User: The target is a transcriptional regulator from Pseudomonadota: MGIIKKETNVTPTFSEKPTPEEVKAARINAGLTQVQAAARFGYSLRNWQAKEDAGSNGRSLSIGEYELLLLMGNSHPTLVATHRVVTKLTNK

The starting nanobody, numbered sequentially along its chain, is: EVKLVESGGGLVQPGGSLRLSCAASGSISGFLFMGWYRQTPGKQRDLVADIYGSGYKKYGDSVKGRFTISRDNTKNTVYLQMNSLKPEDTAVYYCYGLTGSRQKYWGQGTQVTVSS

In silico complex, binder last:
Amino acid sequence: MGIIKKETNVTPTFSEKPTPEEVKAARINAGLTQVQAAARFGYSLRNWQAKEDAGSNGRSLSIGEYELLLLMGNSHPTLVATHRVVTKLTNK
Amino acid sequence: EVKLVESGGGLVQPGGSLRLSCAASGSISGFLFMGWYRQTPGKQRDLVADIYGSGYKKYGDSVKGRFTISRDNTKNTVYLQMNSLKPEDTAVYYCYGLTGSRQKYWGQGTQVTVSS
């Protein structure tokens, strides 16, 4: 069923979810506050804070969410992301 | 694949200043943060300072206000300006970093000695 495109990169970038420390570092690298990150990823602030907490309530981001966070901070190991350009010119 | 090389360590009198440099063998854009740890014999490495890709900086409590971390992406180098040095700042200073690919890199270390 279907044609597999050449090197669509179906190999996972990571085999394990990030640690709370890695989530925190990636968020700060992206220039996001916890409030901003929670909003961007669809979490409450409290739930986001738990993802950065190594305590008993910690629950990490999924691998895919971690990859998106790395892309937002321009630190993904193999991919880059750019905003789709939707502007009219004529500056000045 | 990236190699970190520290320089700028040495002997200095109390109250003096030193500037450490950490040169990367490649682009530092892949690092989430880079920074400095220090270690005295028989102790764990203690955080001195971190600088993130966003420019956010974090300092250990004992050096806050005296040390300043900075980064030059064009030279792939991270700096630590150490002012008002005290004998307790004597340690081996290690450059380190964490990449987005979740790899940690450590430099060889450079000795800083603050002696009366």

Reply: All structures and binding effects here are computed predictions, not measurements.

User: What does F31→D + L32→I do in the binder's CDR1?

Reply: It ranks about level with the starting design, which remains the reference, the best design so far. D31 and neighbouring G30 gain backbone hydrogen bonds to target S75, while I32 keeps target A25 and N29 and trades A26 for L70. The extra bonds bring no net predicted gain.

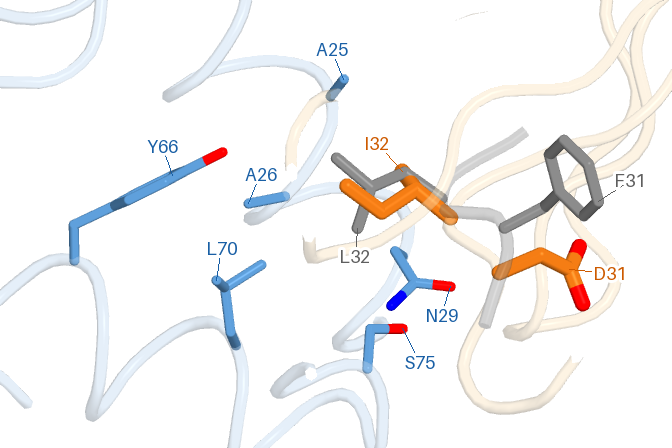
L32→I + F31→D near target A25, N29, L70 and S75, with old side chains gray, new ones orange and target residues blue. Only one of the repeated predictions is pictured each time, with dashes for its possible hydrogen bonds; the text counts only contacts that most of the models share.

User: What about G53→A + S54→N in CDR2, with L98→F in CDR3?

Reply: That ranks worse and is dropped. A53 retains its backbone hydrogen bond to target N29, N54 adds another, and F98 rests against target E22, which leucine only grazes. Binder L32 exchanges packing on N29 for a backbone bond. These contacts do not explain the decline.

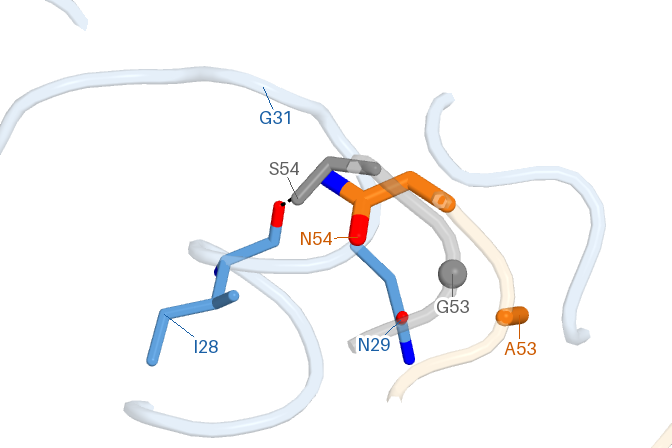
S54→N + G53→A beside target I28, N29 and G31.

User: And S54→A + K104→R?

Reply: The pair is predicted to be tolerated, with no gain, so the reference stands. The pose changes, however: S54 contacts target I28 and N29, whereas A54 lies against F14, P18 and Y66. This says little about alanine in the original pose. Binder position 104 has no stable contact either way.

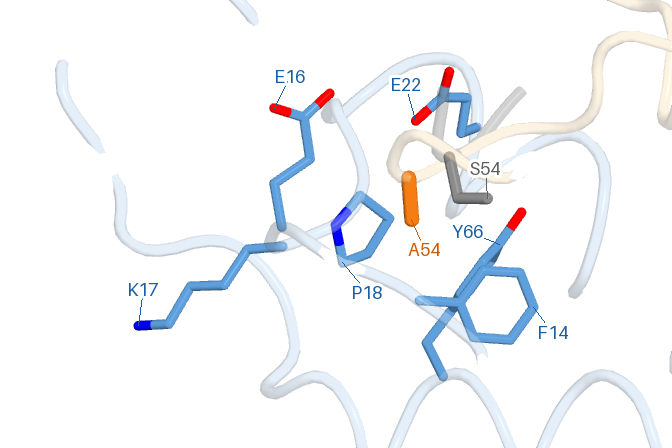
S54→A near target F14, P18, E22 and Y66, with the old binder laid onto the new pose.

User: How does L32→Q + R102→M fare?

Reply: It ranks far worse, and no reliable pose emerges. In the reference, L32 sits against target A25, A26 and N29. R102, in CDR3, lies along target F14, E22 and Y66, forms a salt bridge with E22, and hydrogen-bonds to the backbone of E16 and K17. Methionine cannot supply that charge or those bonds, a plausible cause, though two residues change together.

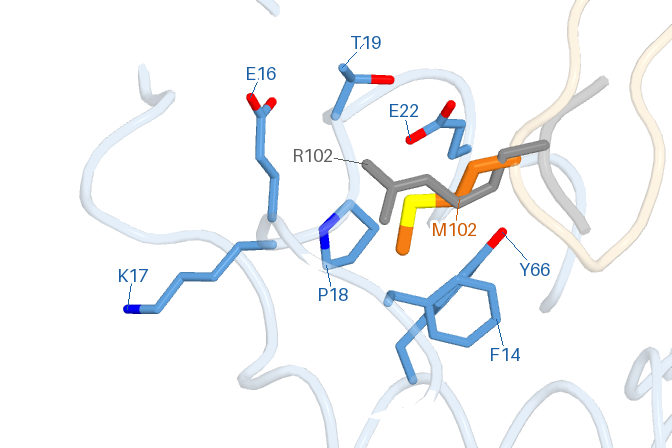
R102→M among target F14, E16, K17, E22 and Y66.

User: What does G53→N do alone?

Reply: It is predicted to impair binding. N53 keeps the backbone bond to target N29 and adds a hydrogen bond to S75. Meanwhile binder S54 shifts its bonding from target I28 to N29, and binder S101 leaves target P77. The new polar contact may not repay the cost of stripping water from asparagine.

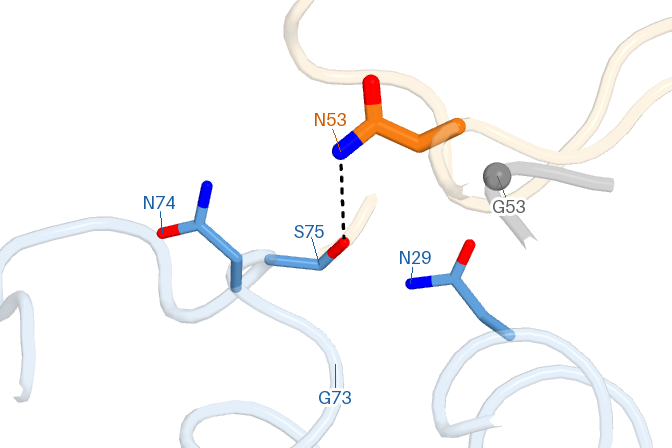
G53→N beside target N29, N74 and S75.

User: What happens with S29→N + L32→K + G100→S?

Reply: This ranks far worse, without a dependable pose. Binder S29 and G100 only brush the target in the reference, both near S75. Lysine puts a charge where L32 meets target A25 and A26, which may be costly, but the three effects cannot be separated.

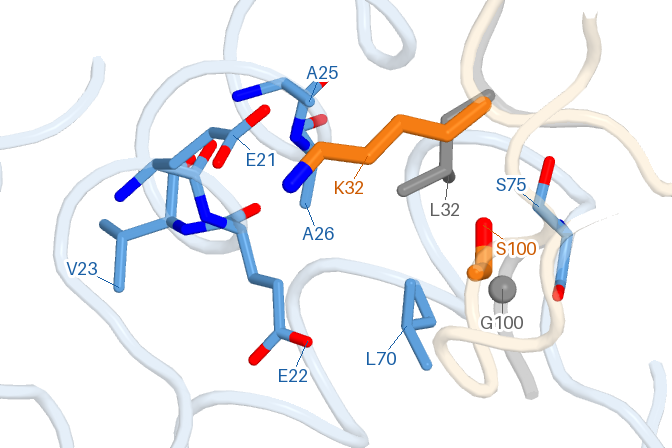
L32→K + G100→S near target A25, A26, L70 and S75, with the variant laid onto the earlier pose.

User: And S54→D by itself?

Reply: It is predicted to be severely damaging, leaving no credible pose. S54 hydrogen-bonds to the backbone of target I28 and nestles against N29. Aspartate cannot donate a side-chain hydrogen bond as serine does, and its negative charge probably sits poorly near a backbone carbonyl.

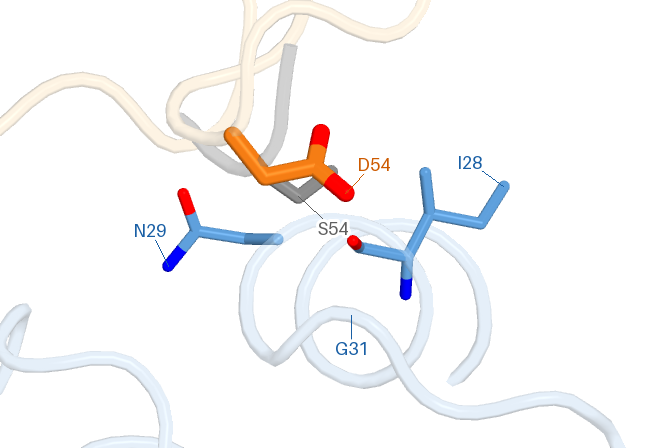
S54→D beside target I28, N29 and G31.

User: What about G53→L + G100→Q + S101→D?

Reply: This ranks better and becomes the reference. L53 preserves the backbone bond to target N29 and adds packing against S75. Q100 settles against target S75 and P77, which glycine only skims, while D101 largely withdraws from P77. Elsewhere, binder F33 reaches target E21, L32 loses packing on A26 and N29, and L32 and S54 gain backbone bonds to N29, with S54 releasing I28. Fuller coverage of the target's S75–P77 loop may explain the gain, though no replacement is isolated.

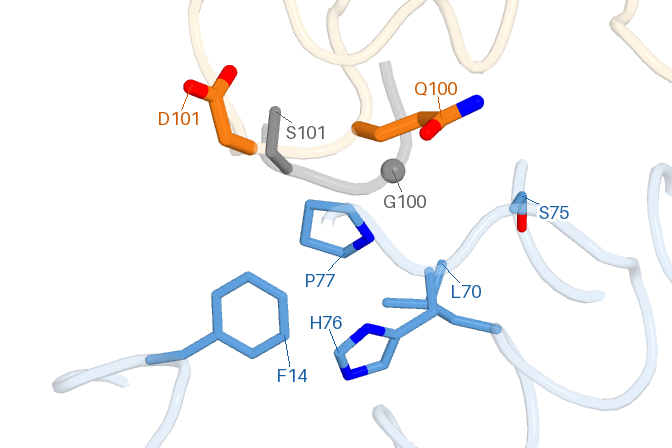
G100→Q + S101→D near target F14, L70, S75 and P77.

User: From there, what does L53→N + Q100→G do?

Reply: It ranks far worse, so L53 and Q100 stay. N53 hydrogen-bonds to target S75 and the backbone of N74, but leucine's packing on S75 disappears, and G100 hardly reaches S75 or P77. Together with the earlier asparagine at 53, this suggests that covering the loop matters more here than adding hydrogen bonds from that position.

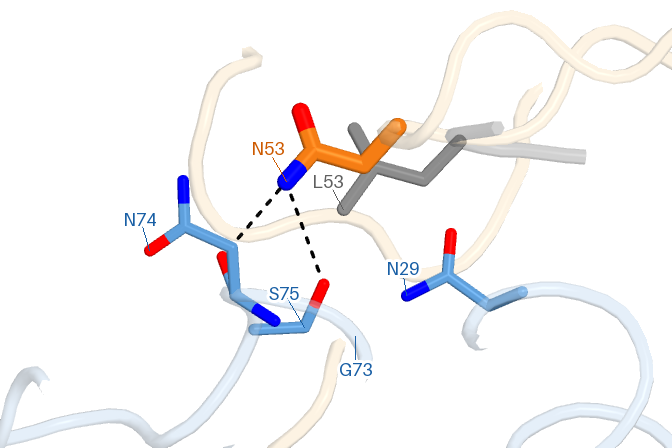
L53→N beside target N29, N74 and S75.

User: How about L32→Q alone?

Reply: It is predicted to improve binding and is carried forward. Q32 gives up leucine's packing on target A25 but keeps the backbone bond to N29. Its amide, both donor and acceptor, bonds to target N29 and to the side chain and backbone of S75, apparently bridging helix and loop. Binder R102 also regains target Y66. This points toward R102→M as the problem in round four, although the surrounding binder residues now differ.

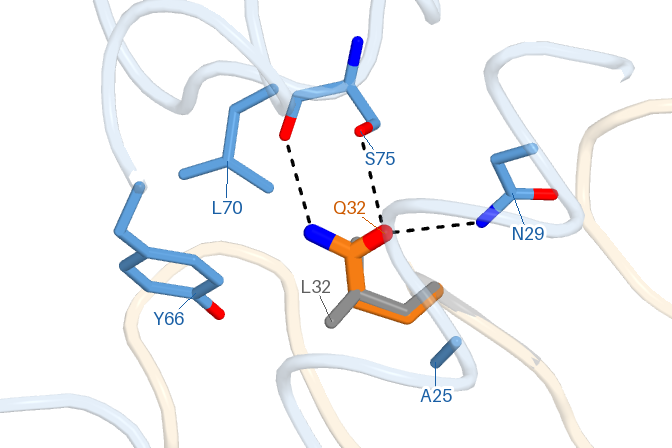
L32→Q near target A25, N29, L70 and S75.

User: What follows from F33→N + S54→R + D101→I?

Reply: The combination is predicted to impair binding heavily, and its pose is unresolved. It removes the F33 ring from target E21 and A25 and puts a long, charged side chain where S54 meets target N29. Either could be responsible. D101 has little contact to lose, but isoleucine's effect is unknown.

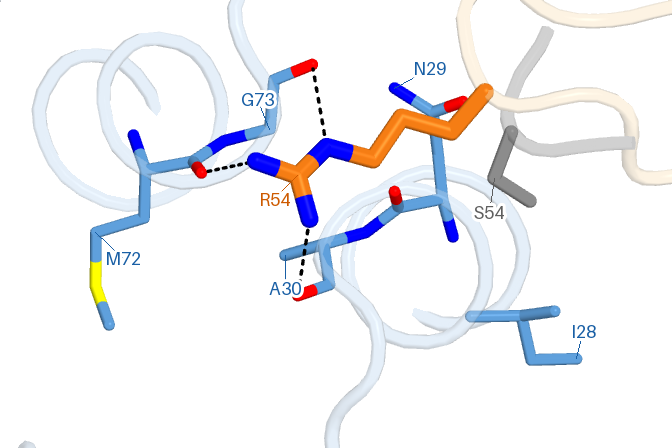
S54→R near target I28, N29, M72 and G73.

User: And Y96→S, at the base of CDR3?

Reply: It is predicted to be tolerated, ranking about the same, and the reference keeps Y96. Tyrosine hydrogen-bonds to target E21, whereas the shorter serine makes no lasting contact. That bond appears dispensable.

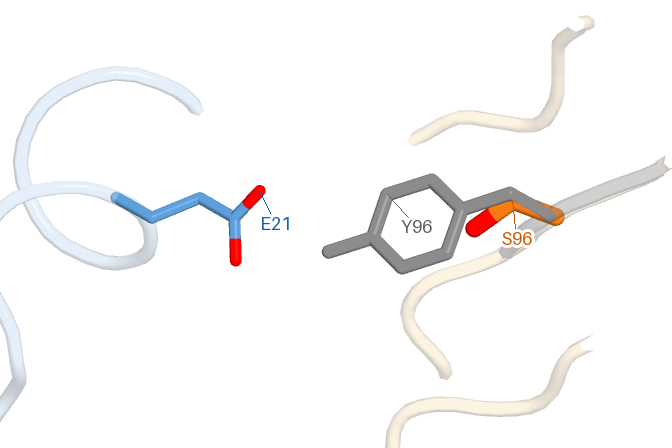
Y96→S beside target E21.

User: What does S54→G do?

Reply: It ranks far worse, with no trustworthy pose. In the reference, S54 packs against target N29 and bonds to it through its own backbone. Glycine could in principle make that bond, so the lost side chain or a more flexible CDR2 is the likelier cause.

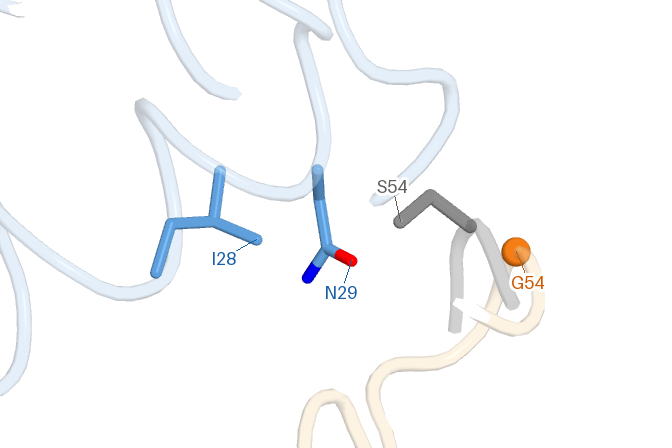
S54→G beside target I28 and N29, with the variant laid onto the earlier pose.

User: How does Y52→I + L53→R + R102→F compare?

Reply: It is predicted to be very damaging, and the binder finds no convincing placement. Y52 loses the ring that covers target A25, I28 and N29, and a charge replaces L53 next to target S75. Phenylalanine at 102 might pack against target F14 but cannot reproduce arginine's salt bridge or hydrogen bonds. Any of these could contribute.

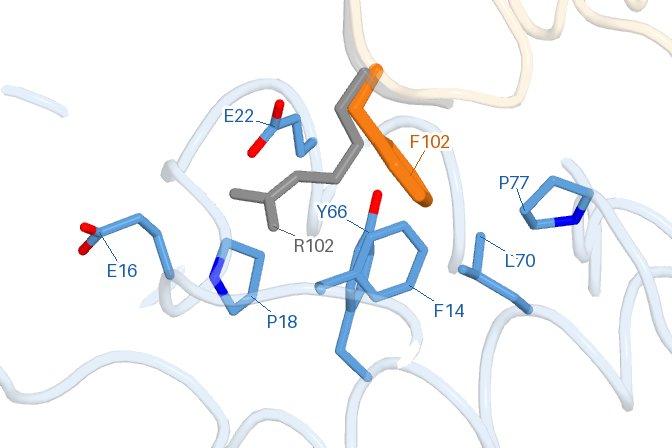
R102→F near target F14, E16, E22 and Y66, with the variant laid onto the earlier pose.

User: What about Y56→D + D101→E?

Reply: The pair is predicted to be advantageous and becomes the reference. D56 still touches target I28, so a ring seems unnecessary there, and the longer E101 rests on target P77, which aspartate scarcely reaches. Three binder contacts disappear: Y52 with target N29, Y96 with E21, and R102 with Y66. Better reach toward P77 may help, but neither replacement can be credited alone.

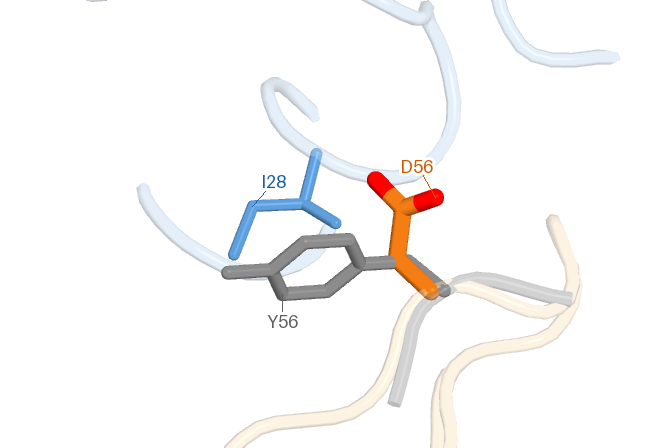
Y56→D beside target I28.

User: And Y52→K + R102→P?

Reply: This ranks far worse and yields no reliable pose, so the reference is unchanged. Lysine replaces the aromatic surface over target A25 and I28 with a flexible, charged chain. Proline constrains CDR3 and cannot form arginine's bonds to target E22, E16 and K17. Both losses are plausible causes.

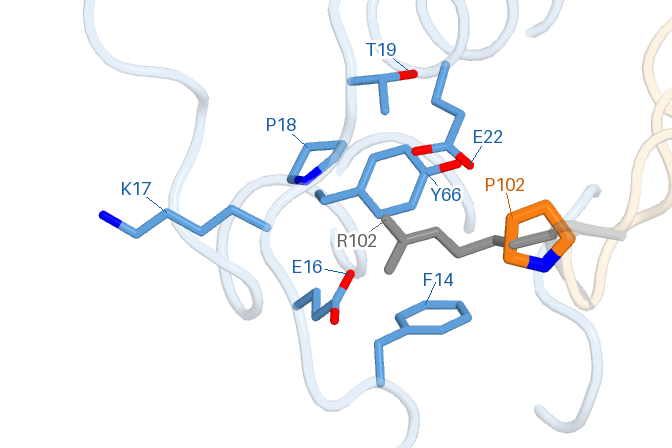
R102→P among target F14, E16, K17 and E22, with the variant laid onto the earlier pose.

User: Which design ranks best overall?

Reply: The one carrying L32→Q + G53→L + Y56→D + G100→Q + S101→E ranks far better than the start and has a confidently predicted interface. Its sequence is: EVKLVESGGGLVQPGGSLRLSCAASGSISGFQFMGWYRQTPGKQRDLVADIYLSGDKKYGDSVKGRFTISRDNTKNTVYLQMNSLKPEDTAVYYCYGLTQERQKYWGQGTQVTVSS

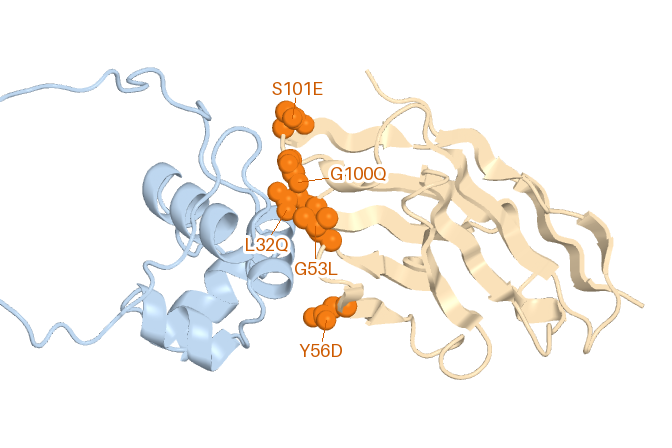
The whole final complex, with the target pale blue, the binder pale orange and side chains that differ from the start as orange spheres.

User: What does this target want from a binder?

Reply: Along the target's E21–N29 helix, the predictions favor aromatic packing from binder F33 and Y52, a small serine at 54 against N29, and a neutral glutamine at 32 linking N29 to S75. The choices at 32 and 54 are supported by single replacements, while the rings are changed only in combinations.

At the target's S75–P77 loop, the predictions favor side chains long enough to pack, represented by binder L53, Q100 and E101. They also favor keeping R102, whose positive charge and hydrogen-bond donors suit target E22 and the E16–K17 backbone. Every variant lacking it ranks far worse, though each carries other replacements. Binder K104 pairs with target E21 in the final model, and positions 56 and 96 appear not to need tyrosine.

The predictions argue against aspartate or glycine at binder 54, asparagine at 53 and, less certainly, lysine at 32 or 52. An added hydrogen bond does not by itself earn a better rank.